# A nanobody against a pyridoxamine 5'-phosphate oxidase domain protein

The starting design is a nanobody that sets all three CDR loops against helices and strands of its target, an Actinomycetes pyridoxamine 5'-phosphate oxidase N-terminal domain-containing protein. Every structure and binding effect here is computed, not measured.

Target sequence: MELTGMDSGSHGVAIRMNSPRDDLDPDLLRIVADHQESILITLRRDGRPQSSNVIHLWEPETASALISVTAPRAKSRNVERDPRVSLHVLGDGFFSAYAVAEGTGTLSPVAAAPDDPTVDLLVDWYRAFRNEDHPDWDDYRAAMVREQRRLLRVRVERVYGMTRLPR

Starting nanobody: QVQLVETGGGLVQPGGSLRLSCTASGFTSILKYDTWYRQAPGKQRELVAVIRLSDGKTNYTDSVRGRFTISRDNTKNMVYLQMNSLKPEDTAVYYCNVFLTESWGQGTQVTVSS

Predicted starting complex, target first:
Amino acid sequence: MELTGMDSGSHGVAIRMNSPRDDLDPDLLRIVADHQESILITLRRDGRPQSSNVIHLWEPETASALISVTAPRAKSRNVERDPRVSLHVLGDGFFSAYAVAEGTGTLSPVAAAPDDPTVDLLVDWYRAFRNEDHPDWDDYRAAMVREQRRLLRVRVERVYGMTRLPR
Amino acid sequence: QVQLVETGGGLVQPGGSLRLSCTASGFTSILKYDTWYRQAPGKQRELVAVIRLSDGKTNYTDSVRGRFTISRDNTKNMVYLQMNSLKPEDTAVYYCNVFLTESWGQGTQVTVSS
């Protein structure tokens, strides 16, 4: 049995403000990178966490997650007020592996027209996520406007979790 | 961290032109856009123009389409915003940004007034 998530020194994990990305635990980042389904956690004005299921696209060069979200939903409004967010990513096996990526969120404008710059970003996001073209881009673009979609980028600053739990 | 320095702002009469410049910091792996934003007094920062690095495709918000042109010099890593037919409504601090980051420069002030 291999116990990971044990912190051999708290100083490197707990105090990495403004740390380079190479300070993030690579085994935990691999969980984020290997999965596309996650739970986005944002903060309401009163401090209560608000969570929702999302699809994330991992961008390893910048240690960031890219997420298509709907506005004016609570998660989008919460990030506008307080950009601190977390992504909870389950690994293989609910009790054996997970990673929580903490970071700062940046929001694109809300899609307002099928040909606006936000919808262009969402097209590129879809193509990268699916690694293929959408069968009907006109329909996709219209849906992005109808759903009031925008792109959320989460720059990961800290990651914690477990790569394996004791038996 | 990205270092962004915007230049080229100033005072201009309505109908005039200005060209803004910014040092772009390079590529990201997935969404490779250089952007210009602006923020008018008392308003939220808004996207103005984007250019996709992979093929040079540009896009604009409706309020500036046809009047502003974003361009990029790949050899110098410079991004430009050519602003023509300026209106008082274009008065704002203009910012460049490289890919939806939390880091912003000081911006460059554009004032359109008679």
């Amino acid at each position: 049995m291999e116990l990971t998530g044990m912190d051999s020194g708290s100083h490197g994990v707990a105090i990495r403000m403004n740390s380079p990305r190479d300070d993030l635990d690579p085994d935990l980042l691999r969980i984020v990178a290997d999965h596309q389904e996650s739970i986005l956690i944002t903060l309401r004005r009163d401090g209560r966490p608000q969570s929702s299921n999302v699809i994330h696209l991992w961008e390893p060069e910048t240690a960031s997650a890219l997420i298509s979200v709907t506005a004016p939903r609570a998660k989008s409004r919460n990030v506008e007020r307080d950009p601190r967010v977390s992504l909870h990513v389950l690994g293989d096996g609910f009790f054996s592996a997970y990673a929580v990526a903490e970071g700062t969120g940046t929001l694109s404008p809300v899609a307002a027209a099928p040909d606006d710059p936000t919808v262009d970003l969402l097209v590129d996001w879809y193509r990268a996520f699916r690694n293929e073209d959408h069968p009907d881009w006109d329909d996709y673009r219209a849906a992005m406007v109808r759903e009031q979609r925008r792109l959320l980028r989460v720059r990961v600053e800290r990651v914690y979790g477990m790569t394996r739990l004791p038996r | 961290q990205v270092q962004l320095v915007e230049t080229g702002g100033g005072l201009v009469q309505p109908g005039g032109s200005l060209r803004l410049s910014c040092t772009a910091s390079g590529f990201t792996s997935i969404l490779k856009y250089d952007t210009w934003y602006r923020q008018a007094p008392g308003k939220q920062r808004e996207l103005v123009a984007v250019i996709r690095l992979s093929d040079g495709k540009t896009n604009y918000t409706d309020s500036v389409r046809g009047r502003f042109t974003i361009s990029r010099d790949n050899t110098k890593n410079m991004v430009y915003l050519q602003m023509n037919s300026l209106k008082p409504e274009d008065t704002a601090v203009y910012y460049c940004n490289v890919f939806l980051t939390e880091s912003w420069g000081q911006g460059t002030q554009v004032t359109v007034s008679s």

Numbering is sequential along each chain. In CDR1, Ile30 and Leu31 rest on target Leu66, and Tyr33 hydrogen-bonds to target Asp124. In CDR2, Arg52 and Lys57 form salt bridges with the target's helical Asp124 and Asp120, respectively. In CDR3, Phe99 and Leu100 lie against the strands around target Arg153. Each trial starts from, and is compared with, the baseline: the best design so far.

## CDR1 between strand and helix

Q: What does p.Leu31Phe do in CDR1?

A: Computed binding goes down. Phenylalanine keeps leucine's contacts with target Leu66 and Asp124 and reaches Ala128. However, the nanobody shifts, bringing its Asp62 near target Asp115, and that repulsion may offset the added packing.

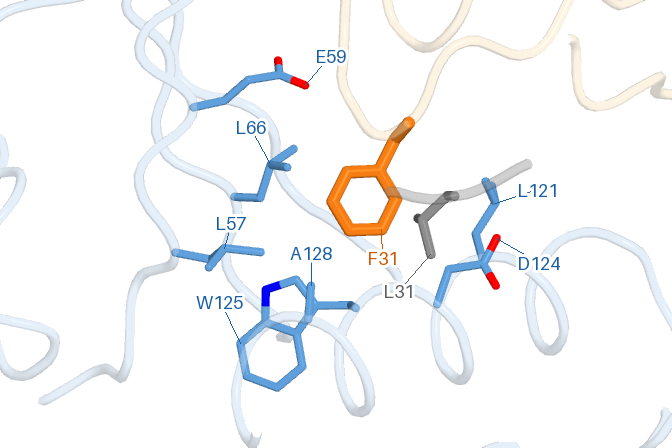
Mutation p.Leu31Phe near target Leu66, Asp124 and Ala128, with the old side chain gray, the new orange and target residues blue. Only one of the repeated predictions is pictured each time, with dashes for its possible hydrogen bonds; some don't hold up in repeat predictions, and the text doesn't count them.

Q: How do the CDR1 mutations p.Phe27Lys and p.Leu31Ile fare together?

A: The predicted effect is strongly negative. Lys27 meets target Thr62, where phenylalanine had no stable partner, and Ile31 adds target Trp125 to leucine's contacts. Binder Phe99 loses target Arg153. These changes hardly explain the drop, and neither mutation can be blamed alone.

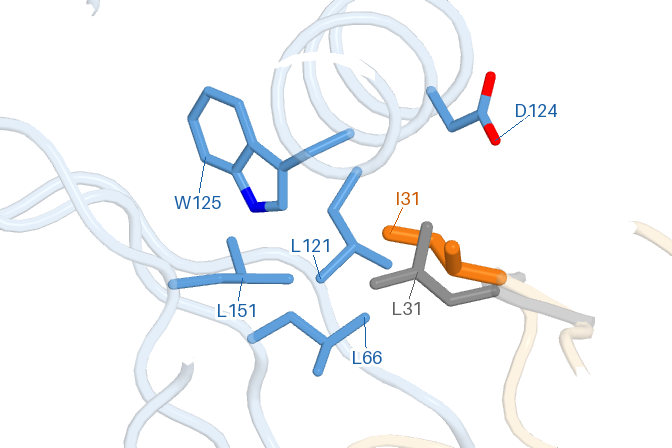
Mutation p.Leu31Ile near target Leu66, Asp124 and Trp125, with the old binder overlaid on the new pose.

Q: What about p.Leu31Thr?

A: This is a poorer predicted binder. Threonine touches target Leu121 instead of Leu66 and Asp124. A short, polar side chain probably spans the space between strand and helix less well.

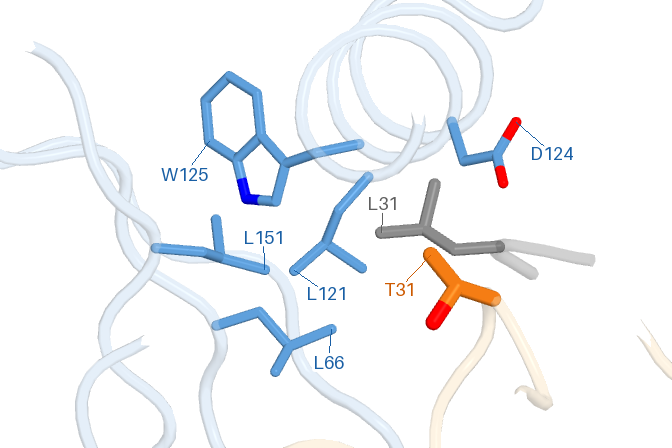
Mutation p.Leu31Thr beside target Leu66, Leu121 and Asp124.

## The acidic helix and neighbouring strands

Q: What follows from p.Asn59Asp in CDR2?

A: It is expected to reduce affinity sharply. Asn59 lies on target Pro117 and hydrogen-bonds to Asp120 and the Asp115 backbone, whereas the variant cannot be placed reliably. A carboxylate is plausibly repelled by these acidic neighbours.

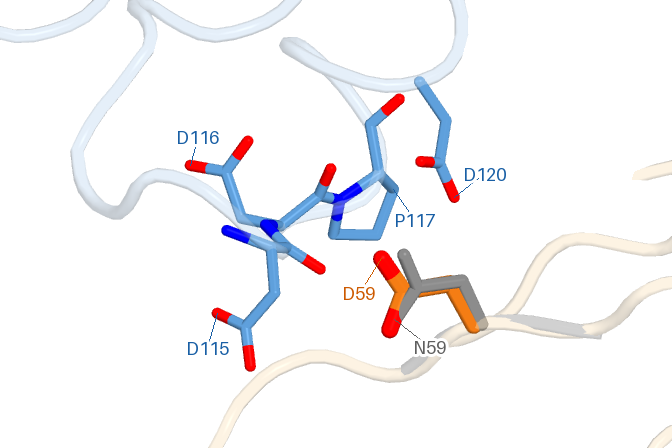
Mutation p.Asn59Asp, overlaid on the earlier pose, near target Asp115, Pro117 and Asp120.

Q: What happens with p.Thr28His in CDR1 plus p.Arg52Asp in CDR2?

A: Computed binding goes down steeply, and no dependable pose emerges. Thr28 only grazes target Glu59, Glu61 and Thr62, while Arg52 pairs with target Asp124. Reversing that arginine's charge is a likely cause, though this trial does not separate the mutations.

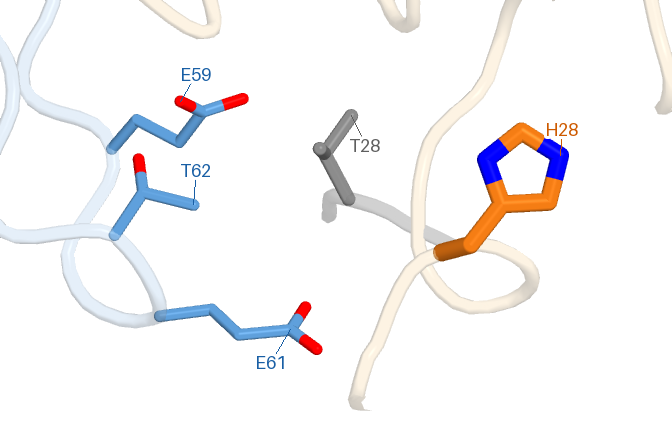
Mutation p.Thr28His, overlaid on the earlier pose, near target Glu59, Glu61 and Thr62.

Q: How does p.Phe99Gln in CDR3 compare?

A: It gives a much poorer predicted binder. Phenylalanine sits against target Leu66 and Arg153; with glutamine, the binding mode is uncertain. A flexible amide probably cannot replace the ring's broad nonpolar face.

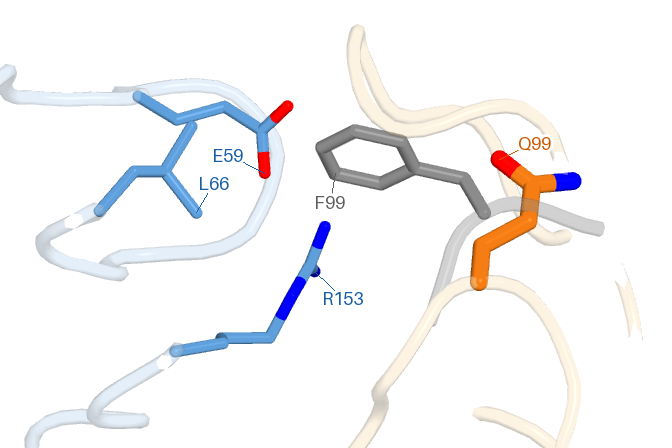
Mutation p.Phe99Gln beside target Glu59, Leu66 and Arg153.

Q: What is the effect of p.Arg52His in CDR2?

A: The predicted effect is strongly negative. The arginine that pairs with target Asp124 is gone, and no trustworthy pose remains. Histidine is shorter and mostly neutral, suggesting that this position needs reach and positive charge, which aspartate also lacks.

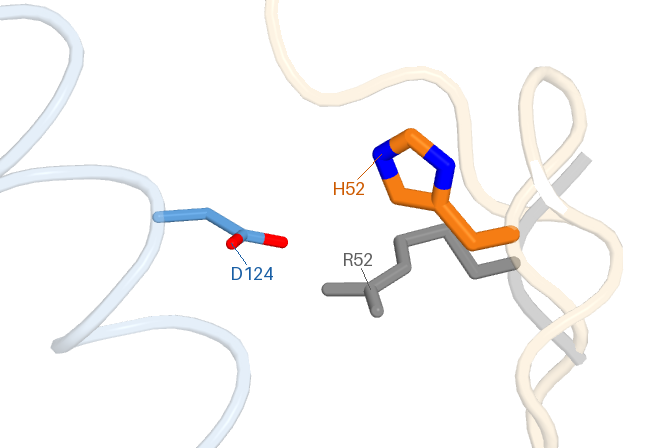
Mutation p.Arg52His beside target Asp124.

## CDR3 and CDR1 along the strands

Q: What does p.Thr101Asn do in CDR3?

A: Computed binding goes up, and Asn101 joins the baseline. Both residues merely brush target Thr106 and Arg153, but the nanobody repositions. Its Leu100 gains packing with target Leu121 and a backbone hydrogen bond to Arg153, while its Phe99 leaves that arginine. The benefit therefore seems indirect.

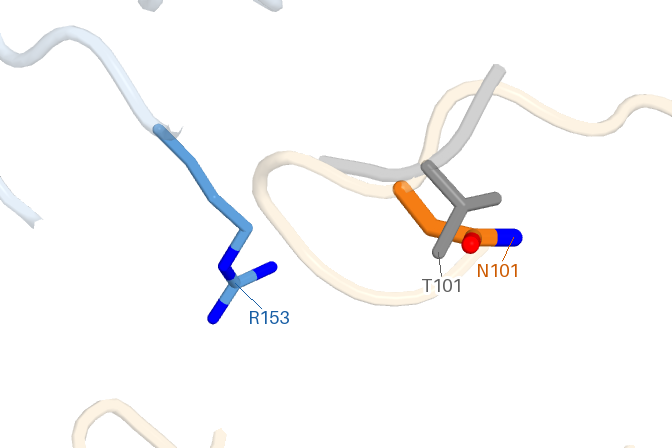
Mutation p.Thr101Asn near target Arg153, with the old binder overlaid on the new pose.

Q: How does p.Leu31Tyr fare in CDR1?

A: It is expected to reduce affinity greatly. In this baseline, Leu31 nestles among target Leu66, Leu121, Asp124 and Trp125; tyrosine lies against Thr62 instead. As the pose moves, binder Ser29 and Ile30 lose their hydrogen bonds to target Glu59. The largely nonpolar site may not accommodate a hydroxyl-tipped ring.

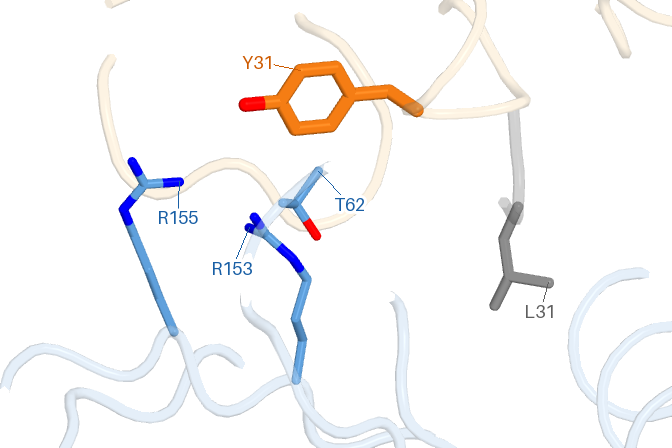
Mutation p.Leu31Tyr with target Thr62, Arg153 and Arg155, the old binder overlaid on the new pose.

## Around target Pro117 and the charged contacts

Q: What comes of p.Asn59Trp in CDR2?

A: The predicted effect is positive, and Trp59 is carried forward. Tryptophan gives up asparagine's hydrogen bonds but stays on target Pro117, a natural partner for an aromatic ring. In the adjusted pose, binder Tyr33 trades packing on target Asp124 for Asp120 and hydrogen-bonds to the Asp120 and Leu121 backbones. Binder framework residue Leu47 leaves target Pro109 and Pro117. Since asparagine's bonds are dispensable here, the earlier aspartate result probably reflects charge.

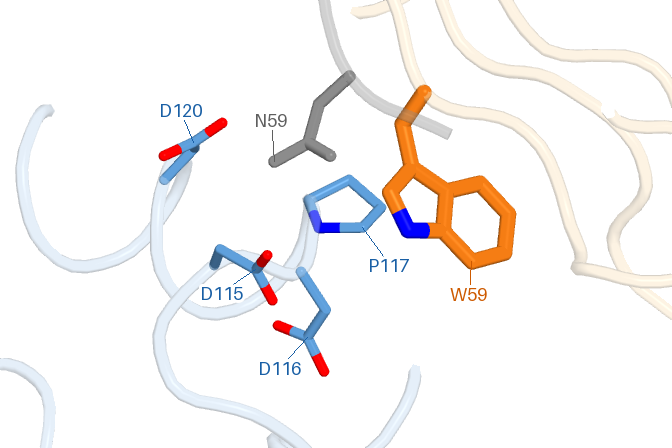
Mutation p.Asn59Trp beside target Asp115, Pro117 and Asp120.

Q: What about p.Gly26Arg in CDR1 with p.Glu102Lys in CDR3?

A: The pair makes a far poorer predicted binder. Gly26 skims target Ile15, whereas arginine meets Gly5 and Met17. Lys102 rests on target Thr104, forfeiting glutamate's salt bridge to Arg155. The pose changes, and binder Arg52 loses its bridge to target Asp124. Lost charge pairing could explain the result, but neither mutation is isolated.

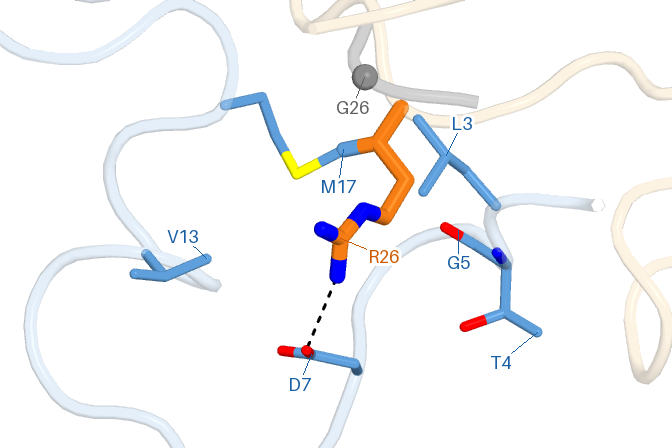
Mutation p.Gly26Arg near target Gly5 and Met17, with the old binder overlaid on the new pose.

Q: What does p.Lys57Arg do in CDR2?

A: Computed binding goes down. Either side chain forms a salt bridge with target Asp120 while sitting near the like-charged Arg141. Elsewhere, binder Ile30 loses packing with target Glu59, and binder Glu102 gains packing with target Arg155. The contacts offer no clear explanation.

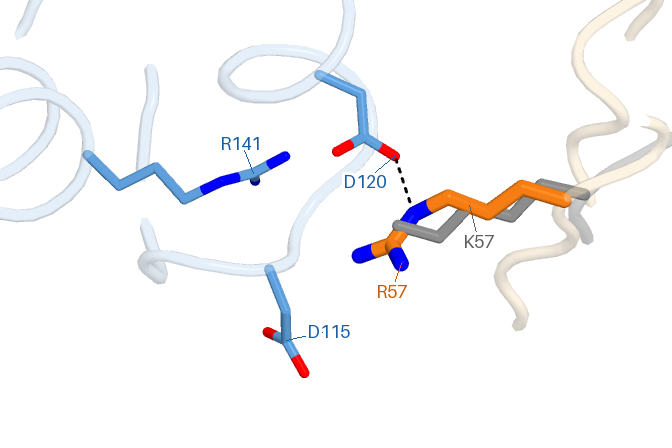
Mutation p.Lys57Arg beside target Asp115, Asp120 and Arg141.

## The nonpolar site and the strand bearing target Arg155

Q: How do p.Ser29Gly and p.Leu31Phe fare together in CDR1?

A: They are expected to enhance affinity, and both enter the baseline. Gly29 lacks serine's hydrogen bond to target Glu59. Phe31 retains target Leu66, Leu121, Asp124 and Trp125 and adds Leu57 and Ala128, while binder Glu102 gains packing against target Arg155. Glycine may let the loop seat the ring more fully. However, Asn101 and Trp59 are also new since phenylalanine alone lowered computed binding, so the cause of the reversal is unresolved.

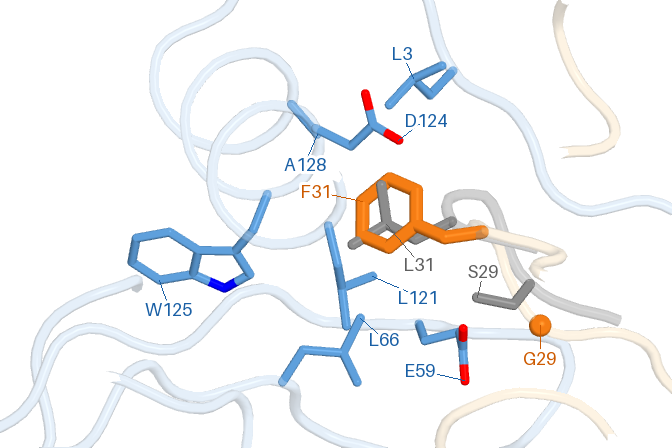
Mutations p.Ser29Gly and p.Leu31Phe near target Glu59, Leu66, Trp125 and Ala128.

Q: What follows from p.Glu102Tyr in CDR3?

A: The predicted effect is negative. Glutamate's packing and salt bridge with target Arg155 give way to a glancing contact with Thr106, and the pose shifts. Along with the trial containing Lys102, this suggests a preference for negative charge here.

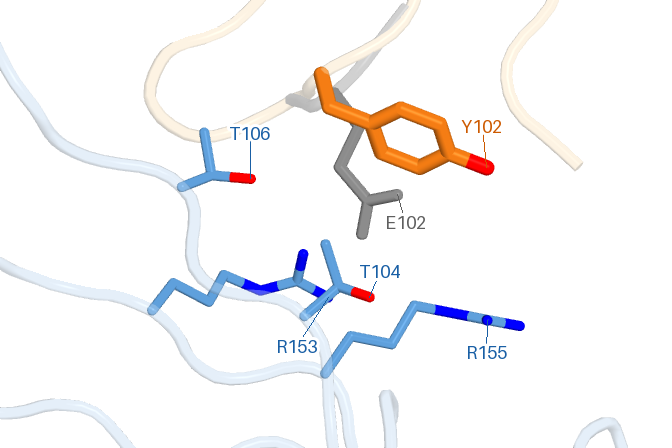
Mutation p.Glu102Tyr beside target Thr104, Thr106 and Arg155.

Q: What does p.Phe31Tyr do in CDR1?

A: Computed binding goes down sharply. Tyrosine keeps target Asp124 but loses phenylalanine's nonpolar partners. Binder Arg52 loses its salt bridge, and binder Tyr33 its bond to the target Leu121 backbone. Only a hydroxyl is added, so its bulk or the cost of burying it is probably responsible.

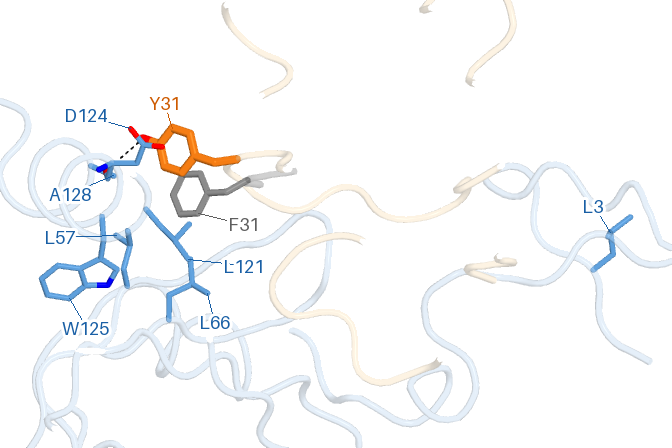
Mutation p.Phe31Tyr with target Leu57, Leu66, Asp124 and Trp125.

Q: How does p.Phe31Thr compare?

A: It is a poorer predicted binder. Phenylalanine's broad packing shrinks to faint contact with target Glu59 and Leu121. The nanobody shifts, its Ile30 losing packing with target Glu59 and its Tyr33 the bond to target Leu121. Threonine again seems too small and polar.

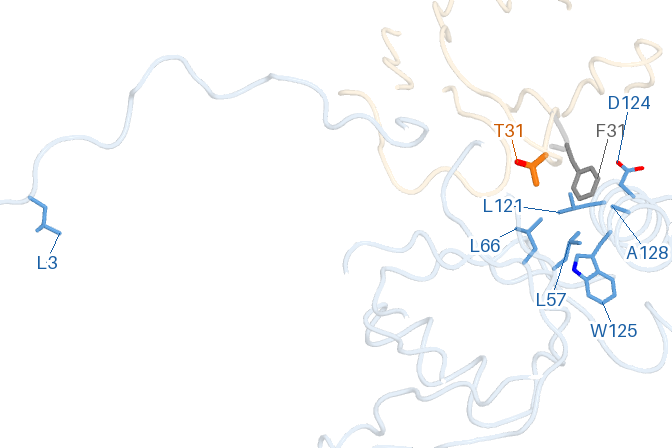
Mutation p.Phe31Thr with target Leu57, Leu66, Leu121 and Trp125.

## The whole interface

The best design carries p.Ser29Gly, p.Leu31Phe, p.Asn59Trp and p.Thr101Asn. It is a far better predicted binder than the starting nanobody, with a confidently modelled interface.

Final sequence: QVQLVETGGGLVQPGGSLRLSCTASGFTGIFKYDTWYRQAPGKQRELVAVIRLSDGKTWYTDSVRGRFTISRDNTKNMVYLQMNSLKPEDTAVYYCNVFLNESWGQGTQVTVSS

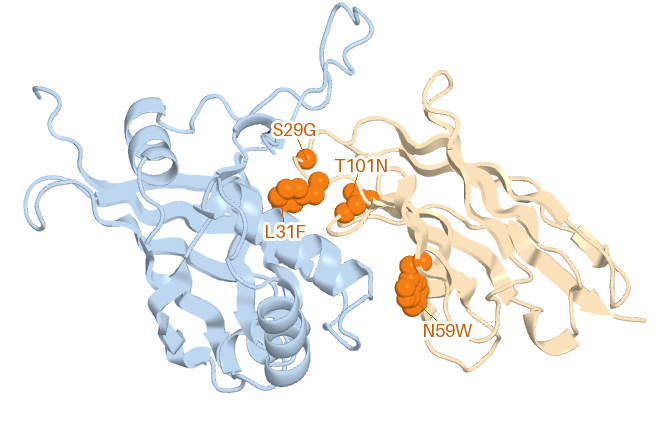
The final complex, with the target pale blue, the nanobody pale orange and its mutated side chains as orange spheres.

The predictions favor a nonpolar side chain at binder position 31, between target Leu66 and Trp125: phenylalanine in the final context with Gly29, otherwise leucine. Binder Ile30 packs alongside, and Tyr33 hydrogen-bonds to the target helix. Binder Val50, Trp59 and Phe99 cover target Pro117, while binder Leu100 lies on the strands, perhaps helped by neighbouring Asn101.

Around this packing, the predictions favor complementary charges: binder Arg52, Lys57 and Glu102 opposite target Asp124, Asp120 and Arg155, respectively. They argue against tyrosine or threonine at 31, glutamine at 99, acidic residues facing the target's aspartates, and removing the salt bridges at 52 or 102. Even at 57, where both basic side chains make the bridge, they prefer lysine to arginine.